# Side-chain changes in a minibinder for a HIT family protein

The target was a HIT family protein from Bacilli.

Target sequence: MACIFCQPQPYVLENELAAAFYDLHPVSPGHLLIIPKAHYATYFDVPETTRTAMLTLLDQAKVMLDEARHPDGYNIGINVDAAAGQTVMHCHIHLIPRYHGDVPNPAGGIRKMLPHEAQ

Starting binder sequence: GENESEEMAALRKDAELLRENLKDMGAILARKAKNGKPVSPETLEAFGEWQEYHQEMLEELAQ

Predicted complex (target, then binder):
């Protein structure tokens, strides 16, 4: 079975080595993924030239999303391996637009992925 | 529903968010076509498959 991100996706942006498309399971309006076109399981497997292509596309995606949705901010992140929640083993950067009021207390951002309170 | 399960509430939110992404995606693809920029047949087919997936979510919510 081929990798699902190796199969065609509805790309909204691409360059030679990278492509971007909206997340099929978004957490916010405009939630976008940026991937290498070639298959690499994790970010640390991705060659430098391909990482550069992905970051170039990330900058272009931010401009596109600013125009389309006018977000108040962004989270940018990569899940690496199952322990960090990666479920598709093809490297993908999450670009998640944020809007004032989308959660009651947004402070801390990425730090909140691990809860600090007792169960 | 007023007292829907956490699973159904999550599905409803997922469907709403996907609808917003499909709307934006559709607008971008249409703009590319209007401006003479190539949009591959594979991209158009994949977009259609995502619209079908979204319709399936809506059907599940209607059950």
């Amino acid at each position: 079975m081929a990798c699902i991100f190796c199969q065609p996706q509805p790309y909204v942006l691409e360059n030679e080595l990278a492509a971007a498309f909206y997340d099929l399971h978004p957490v916010s309006p405009g939630h976008l993924l940026i991937i290498p076109k070639a298959h690499y399981a994790t970010y640390f497997d991705v060659p430098e030239t391909t990482r550069t292509a992905m970051l170039t596309l990330l900058d272009q995606a931010k401009v596109m999303l600013d125009e389309a949705r006018h977000p108040d901010g962004y989270n940018i992140g990569i899940n690496v391996d199952a322990a960090a929640g990666q479920t598709v083993m093809h490297c993908h950067i999450h670009l998640i637009p944020r809007y004032h009021g989308d959660v009651p207390n947004p402070a801390g951002g990425i730090r909140k992925m691990l809860p600090h309170e007792a169960q | 529903g007023e007292n829907e399960s956490e699973e159904m509430a999550a599905l409803r939110k997922d469907a709403e968010l996907l609808r917003e992404n499909l709307k934006d995606m559709g607008a971008i693809l249409a703009r590319k076509a209007k401006n003479g920029k190539p949009v591959s047949p594979e991209t158009l087919e994949a977009f259609g498959e995502w619209q079908e997936y979204h319709q399936e979510m809506l059907e599940e919510l209607a059950q």

Every complex described here was modelled, and every binding outcome was predicted from those models rather than measured.

## Design 1: N21L + I28Y

In the binder's first helix, Asn21 rested against target Tyr22 and Pro26 and hydrogen-bonded to the backbone of Asp23, Gly30 and His31. Binder Ile28 touched target Val12, Tyr22 and Met64. Following N21L + I28Y, the complex showed severely impaired predicted binding.

The binder had no reliable placement, and the starting sequence remained the working design. Leucine's side chain cannot form hydrogen bonds, a plausible cause, though the bulkier Tyr28 may have contributed.

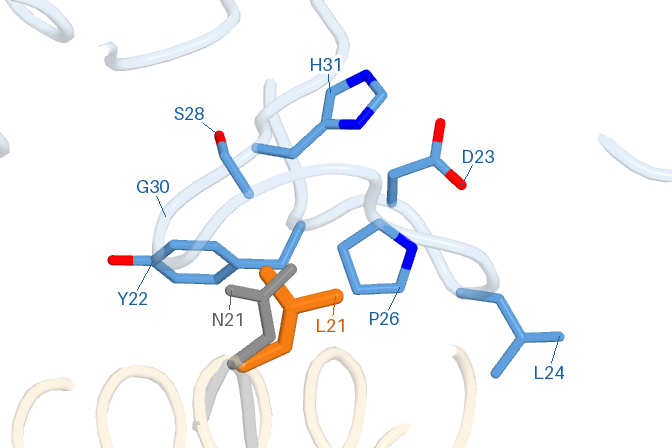
N21L overlaid on the earlier pose, with the old side chain gray, the new one orange, and target residues including Asp23, Gly30 and His31 blue. The close-ups each come from a single predicted structure, whose polar contacts are dashed; only those that persist from model to model count as bonds in the text.

## Design 2: D24M

Binder Asp24, in the first helix, lay against target Tyr22 and formed a salt bridge with Arg69. With D24M, the complex was predicted to form less readily.

Methionine touched target Tyr22, Gly30 and Arg69, but the salt bridge was gone, and binder Glu20 lost its packing and backbone hydrogen bond with that arginine. Nonpolar contact apparently could not replace the charge pairing.

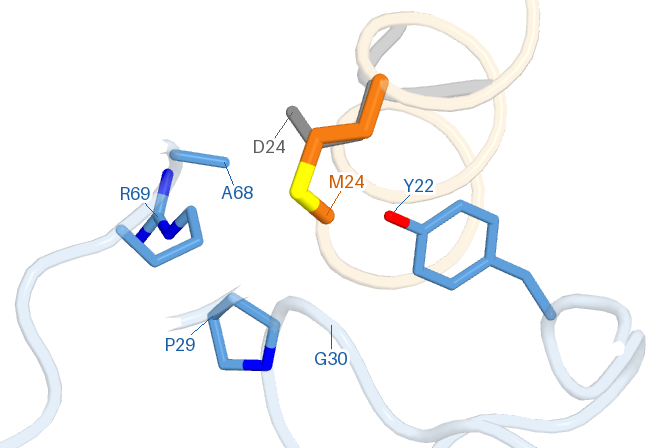
D24M beside target Tyr22, Gly30 and Arg69.

## Design 3: D24H

The same aspartate, partner to target Arg69, became histidine. D24H was expected to lower affinity for the target sharply.

No dependable binding arrangement emerged. Histidine is polar but larger and not negatively charged, so polarity alone was probably insufficient here.

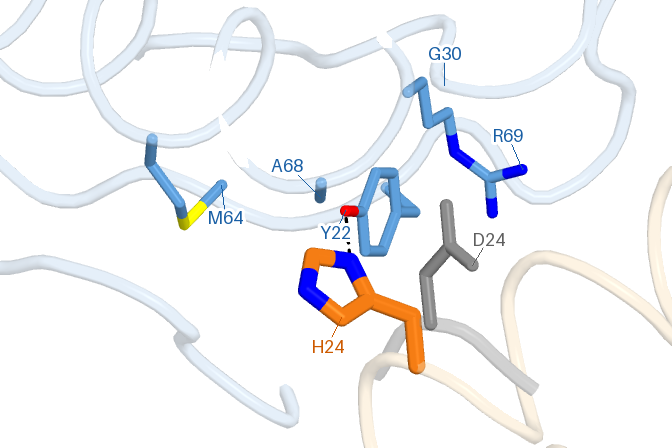
D24H with target Tyr22, Met64 and Arg69.

## Design 4: K32M

Lys32, late in the binder's first helix, hydrogen-bonded to the backbone of target Val12. Predicted binding after K32M deteriorated greatly.

The binder's position became uncertain. Methionine has much of lysine's length without its charged tip, suggesting that this spot preferred a polar, water-friendly end group.

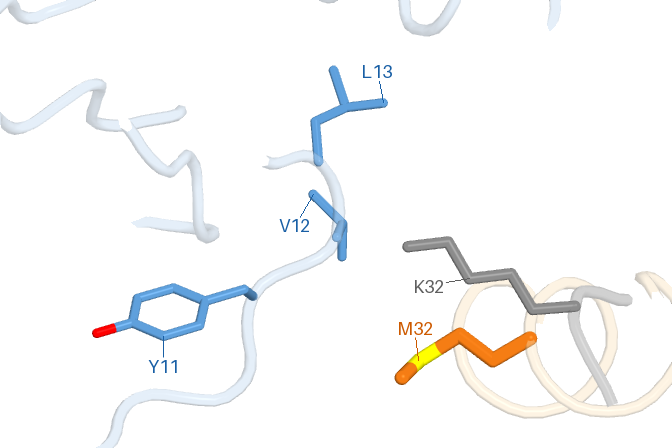
K32M superimposed on the earlier pose, near target Tyr11, Val12 and Leu13.

## Design 5: L17M

Leu17, in the binder's first helix, sat against the target loop of Pro26, Val27, Ser28 and Pro29. When it came to L17M, modelled binding got worse.

Methionine reached the same residues, so the contacts did not explain the decline. Perhaps branched leucine fitted the loop better than a flexible chain.

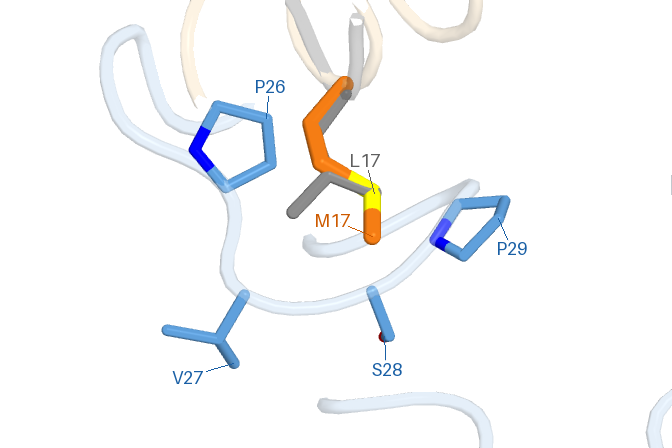
L17M against target Pro26, Val27, Ser28 and Pro29.

## Design 6: N21K + T43F

Binder Asn21 hydrogen-bonded to the target backbone, while Thr43, in the second helix, touched target Pro10. The binder was modified through N21K + T43F, and its computed affinity fell steeply.

The model offered no trustworthy complex. Lysine probably could not reproduce the short amide's bonding geometry, and phenylalanine may have crowded Pro10, but their effects were inseparable.

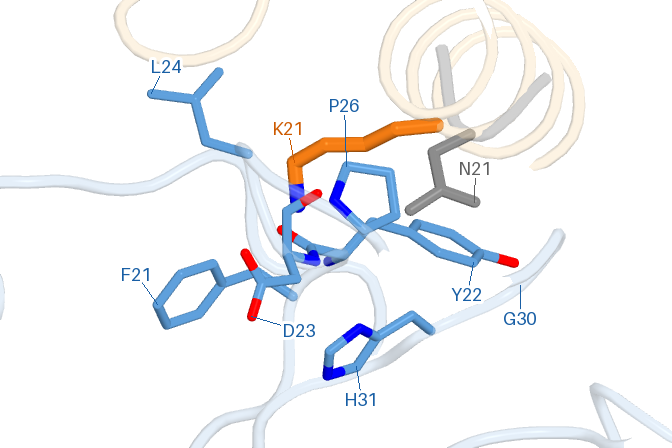
N21K laid onto the earlier pose, among target Tyr22, Asp23, Gly30 and His31.

## Design 7: D24A + A46G

Binder Asp24 paired with target Arg69, and Ala46, in the second helix, nestled against target Gln9 and Pro10. Following D24A + A46G, the complex showed much weaker predicted binding.

The binder could not be placed with confidence. Alanine removed a charge, while glycine removed a methyl group and tends to loosen helices. Either could have been responsible.

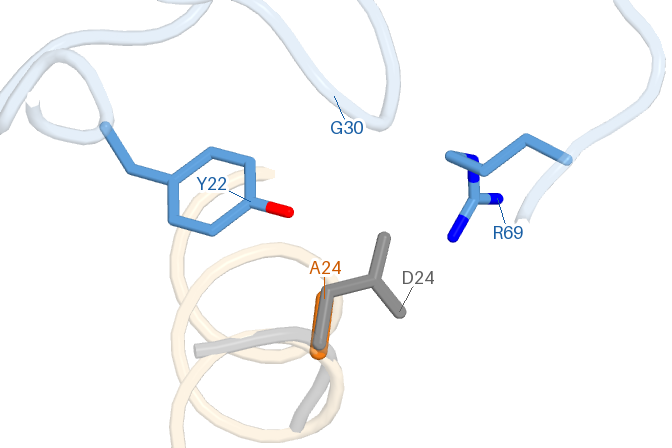
D24A near target Tyr22, Gly30 and Arg69.

## Design 8: K32L

Leucine replaced binder Lys32, the hydrogen-bond donor to target Val12. Once the binder underwent K32L, its complex was expected to form less readily.

The setback was smaller than with methionine, although the binding geometry was again unresolved. Both results fitted a preference for lysine's polar tip.

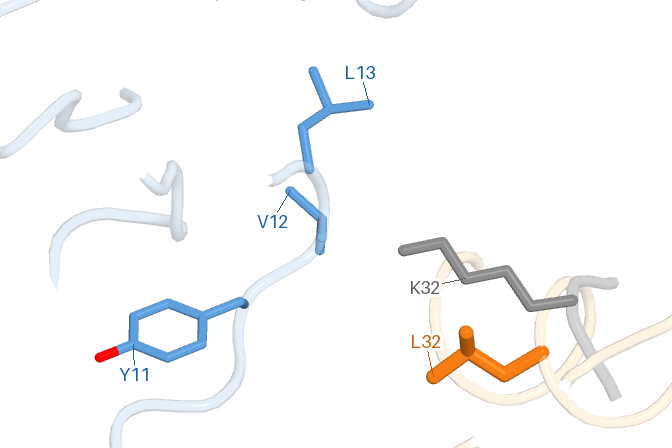
K32L overlaid on the earlier pose, beside target Tyr11, Val12 and Leu13.

## Design 9: L18M + D24F

In the binder's first helix, Leu18 touched target Leu24, and Asp24 met target Tyr22 and Arg69. L18M + D24F was expected to reduce affinity substantially.

No credible bound arrangement resulted. Losing the salt bridge was a likely factor, given the other Asp24 replacements, but the part played by L18M was unknown.

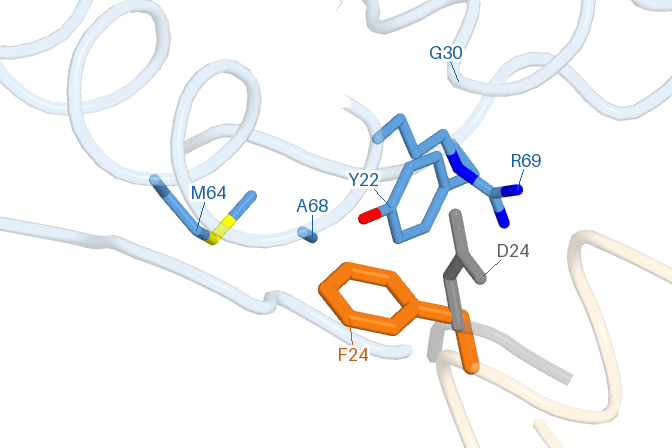
D24F with target Tyr22, Met64 and Arg69.

## Design 10: L17V + Y53I

Binder Leu17 covered the target loop from Pro26 to Pro29, and Tyr53, in the second helix, leaned on target Leu24 and His25. Computed binding after L17V + Y53I deteriorated.

Val17 no longer reached target Val27, and Ile53 kept target Leu24 but lost His25. Binder Leu18 gained contact with target Pro26, apparently too little to compensate for the smaller side chains.

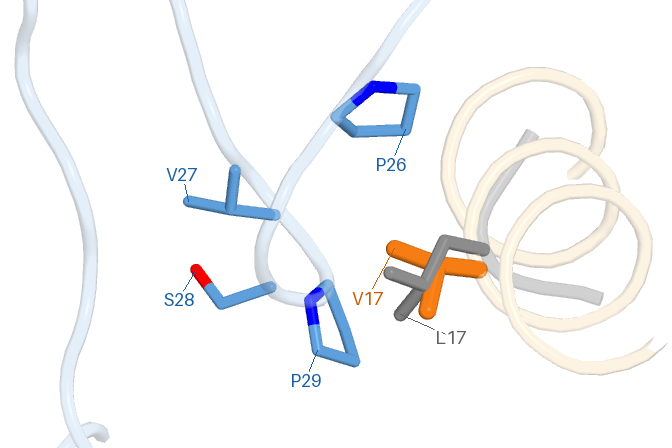
L17V alongside target Pro26, Val27, Ser28 and Pro29.

## Design 11: N21Y + K32W

Binder Asn21 and Lys32 both hydrogen-bonded to the target's main chain. With N21Y + K32W, predicted binding got far worse.

The model left the binder's placement in doubt. Large aromatic groups were unlikely to preserve the original bonding geometry, though neither change could be blamed individually.

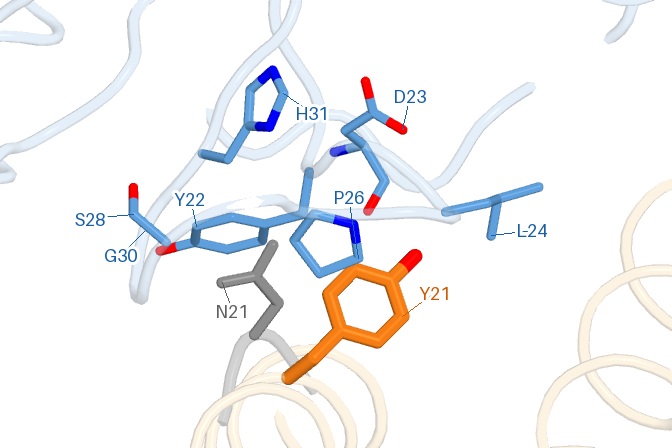
N21Y among target Tyr22, Asp23, Pro26, Gly30 and His31.

## Design 12: K32I + W50Q

Binder Lys32 bonded to target Val12, while Trp50, in the second helix, spread across target Pro10, Phe21, Tyr22, Asp23 and Leu24. The binder was altered through K32I + W50Q, and its predicted affinity dropped sharply.

There was no reliable complex to inspect. Giving up the broad aromatic surface probably cost packing, and replacing the lysine may have added to the loss.

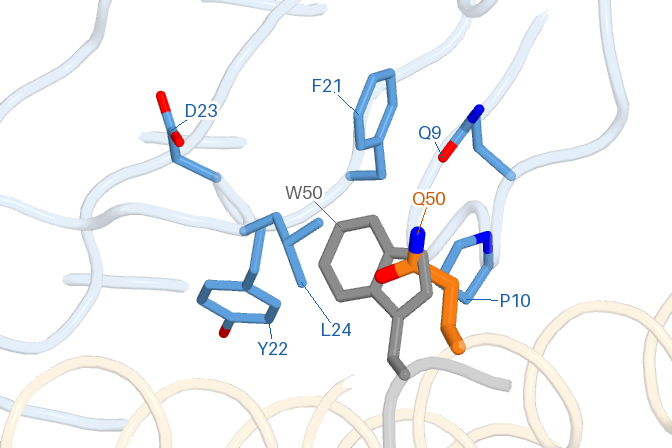
W50Q superimposed on the earlier pose, with target Pro10, Tyr22 and Leu24.

## Design 13: L29T + Y53Q

Leu29, in the binder's first helix, only grazed target Tyr11, and binder Tyr53 contacted target Leu24 and His25. Following L29T + Y53Q, the modelled complex showed greatly impaired binding.

Its geometry was too uncertain to interpret. Glutamine may have sacrificed useful ring packing, while threonine, a poorer helix former than leucine, may have unsettled the first helix.

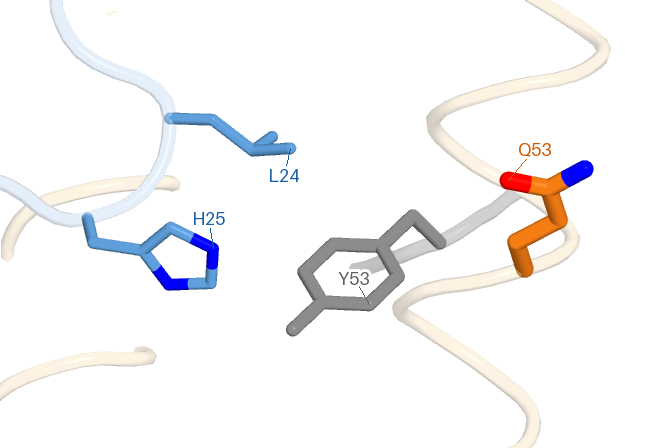
Y53Q laid onto the earlier pose, next to target Leu24 and His25.

## Design 14: L17M + D24G

Binder Leu17 lay along the target's Pro26 loop, and Asp24 paired with target Arg69. After L17M + D24G, the complex was predicted to form far less readily.

No convincing placement was found. L17M alone had been less damaging, which suggested an added cost from glycine, through the missing salt bridge or a floppier helix.

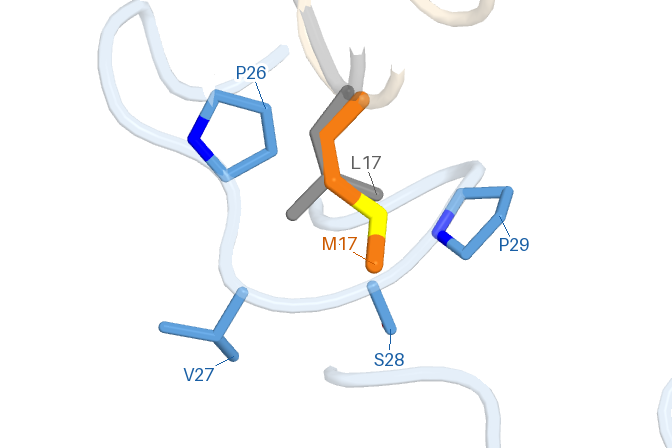
L17M facing target Pro26, Val27, Ser28 and Pro29.

## Design 15: E42K + W50Y

In the binder's second helix, Glu42 touched target Pro8, and Trp50 covered target Pro10 and the stretch from Phe21 to Leu24. E42K + W50Y was expected to raise affinity, and this became the working design.

Lys42 still touched Pro8. Tyr50 packed more narrowly, on target Pro10 and Leu24, but added hydrogen bonds to Gln9 and the backbone of Tyr22. Meanwhile, binder Asn21 lost its bond to target Asp23. A ring bearing a hydroxyl may have suited this patch, although the charge reversal at position 42 could also have helped.

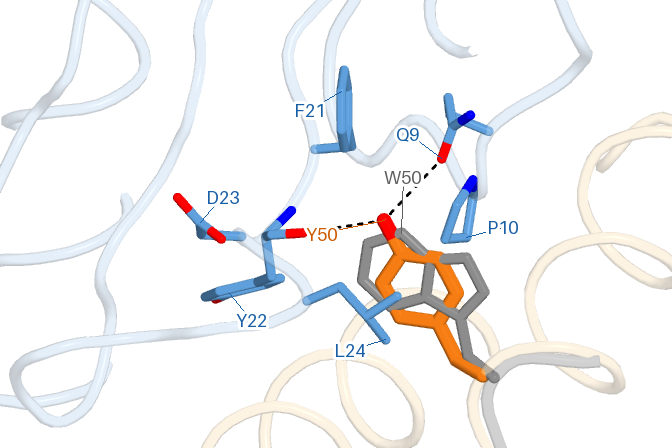
W50Y with target Gln9, Pro10, Tyr22 and Leu24.

## Design 16: L29Y

In the new working design, binder Leu29 made only glancing contact with target Tyr11. When it came to L29Y, predicted binding got much better, and the change was carried forward with E42K + W50Y.

Tyr29 packed against target Pro10 and Val12 and hydrogen-bonded to the backbone of Pro10 and Tyr11. Its longer reach and hydroxyl probably turned an underused position into an anchor. That apparently outweighed the loss of hydrogen bonds from binder Lys32 to target Val12 and from binder Tyr50 to target Gln9.

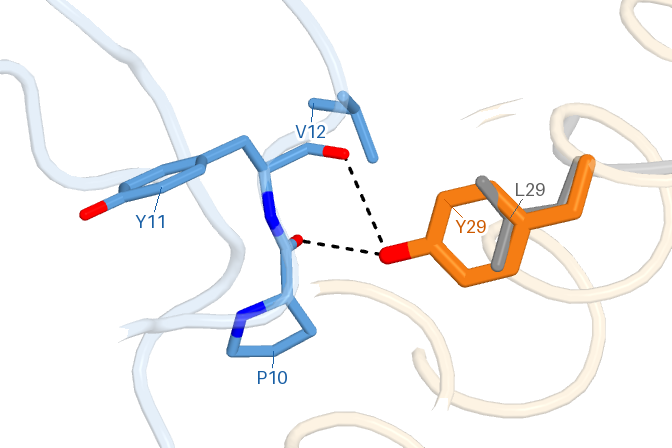
L29Y beside target Pro10, Tyr11 and Val12.

## Design 17: K32I

With Tyr29 present, binder Lys32 merely brushed target Val12. The working design was modified through K32I, and its computed affinity fell.

Isoleucine made no lasting contact with the target. Since the lysine's hydrogen bond was already absent, contacts explained little. Lysine may instead have helped through its charge, its tolerance of water or its greater ease in a helix.

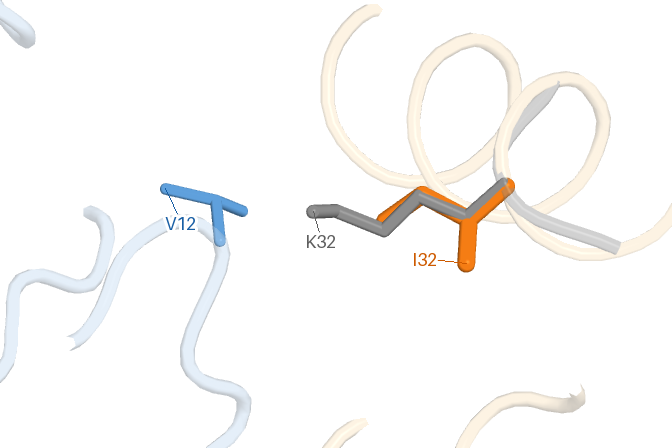
K32I near target Val12.

## Design 18: M25F

Met25, in the binder's first helix, lay against target Pro10 and Tyr22. Following M25F, the complex showed impaired predicted binding.

Phenylalanine kept those contacts and added target Val12, and the hydrogen bonds from binder Lys32 to Val12 and binder Tyr50 to target Gln9 returned. These gains did not account for the result. Possibly the rigid ring fitted less comfortably than flexible methionine.

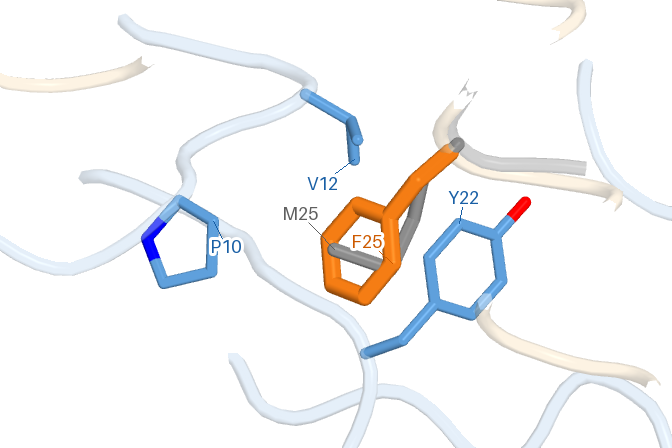
M25F among target Pro10, Val12 and Tyr22.

## The final design: L29Y + E42K + W50Y

Design 16 was the best overall, with a confidently modelled interface and much better predicted binding than the start.

Final binder sequence: GENESEEMAALRKDAELLRENLKDMGAIYARKAKNGKPVSPKTLEAFGEYQEYHQEMLEELAQ

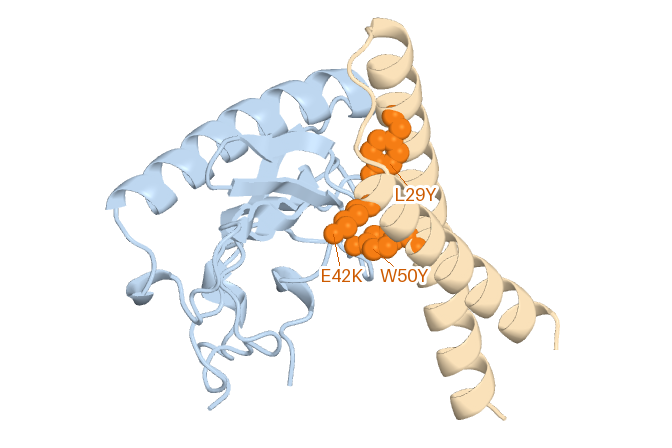
The whole final complex, with the target pale blue, the binder pale orange, and the side chains changed by L29Y + E42K + W50Y as orange spheres.

## What this target wants from a binder

The predictions favored side chains that combined packing with hydrogen bonds to the target's backbone. The clearest case was binder Tyr29, beside target Pro10, Tyr11 and Val12. Binder Tyr50 similarly bonded to target Tyr22, though it was only assessed together with Lys42, and the small amide of binder Asn21 bonded to target Gly30. The models also favored negative charge near target Arg69, supplied by binder Glu20 and Asp24.

Around these polar contacts, the best model kept binder Leu17 on the target's Pro26 loop, Leu18 and Tyr53 on target Leu24, Met25 on target Pro10 and Tyr22, and Ile28 on target Val12 and Met64. The binder's small Thr43 and Ala46 sat against target Pro10.

The predictions argued against removing the charge at binder position 24, making position 32 hydrophobic, or using methionine at 17 or phenylalanine at 25. Replacing Asn21 or giving up the rings at 50 and 53 also fared poorly, though only paired changes tested these. Extra contacts alone did not guarantee better predicted binding.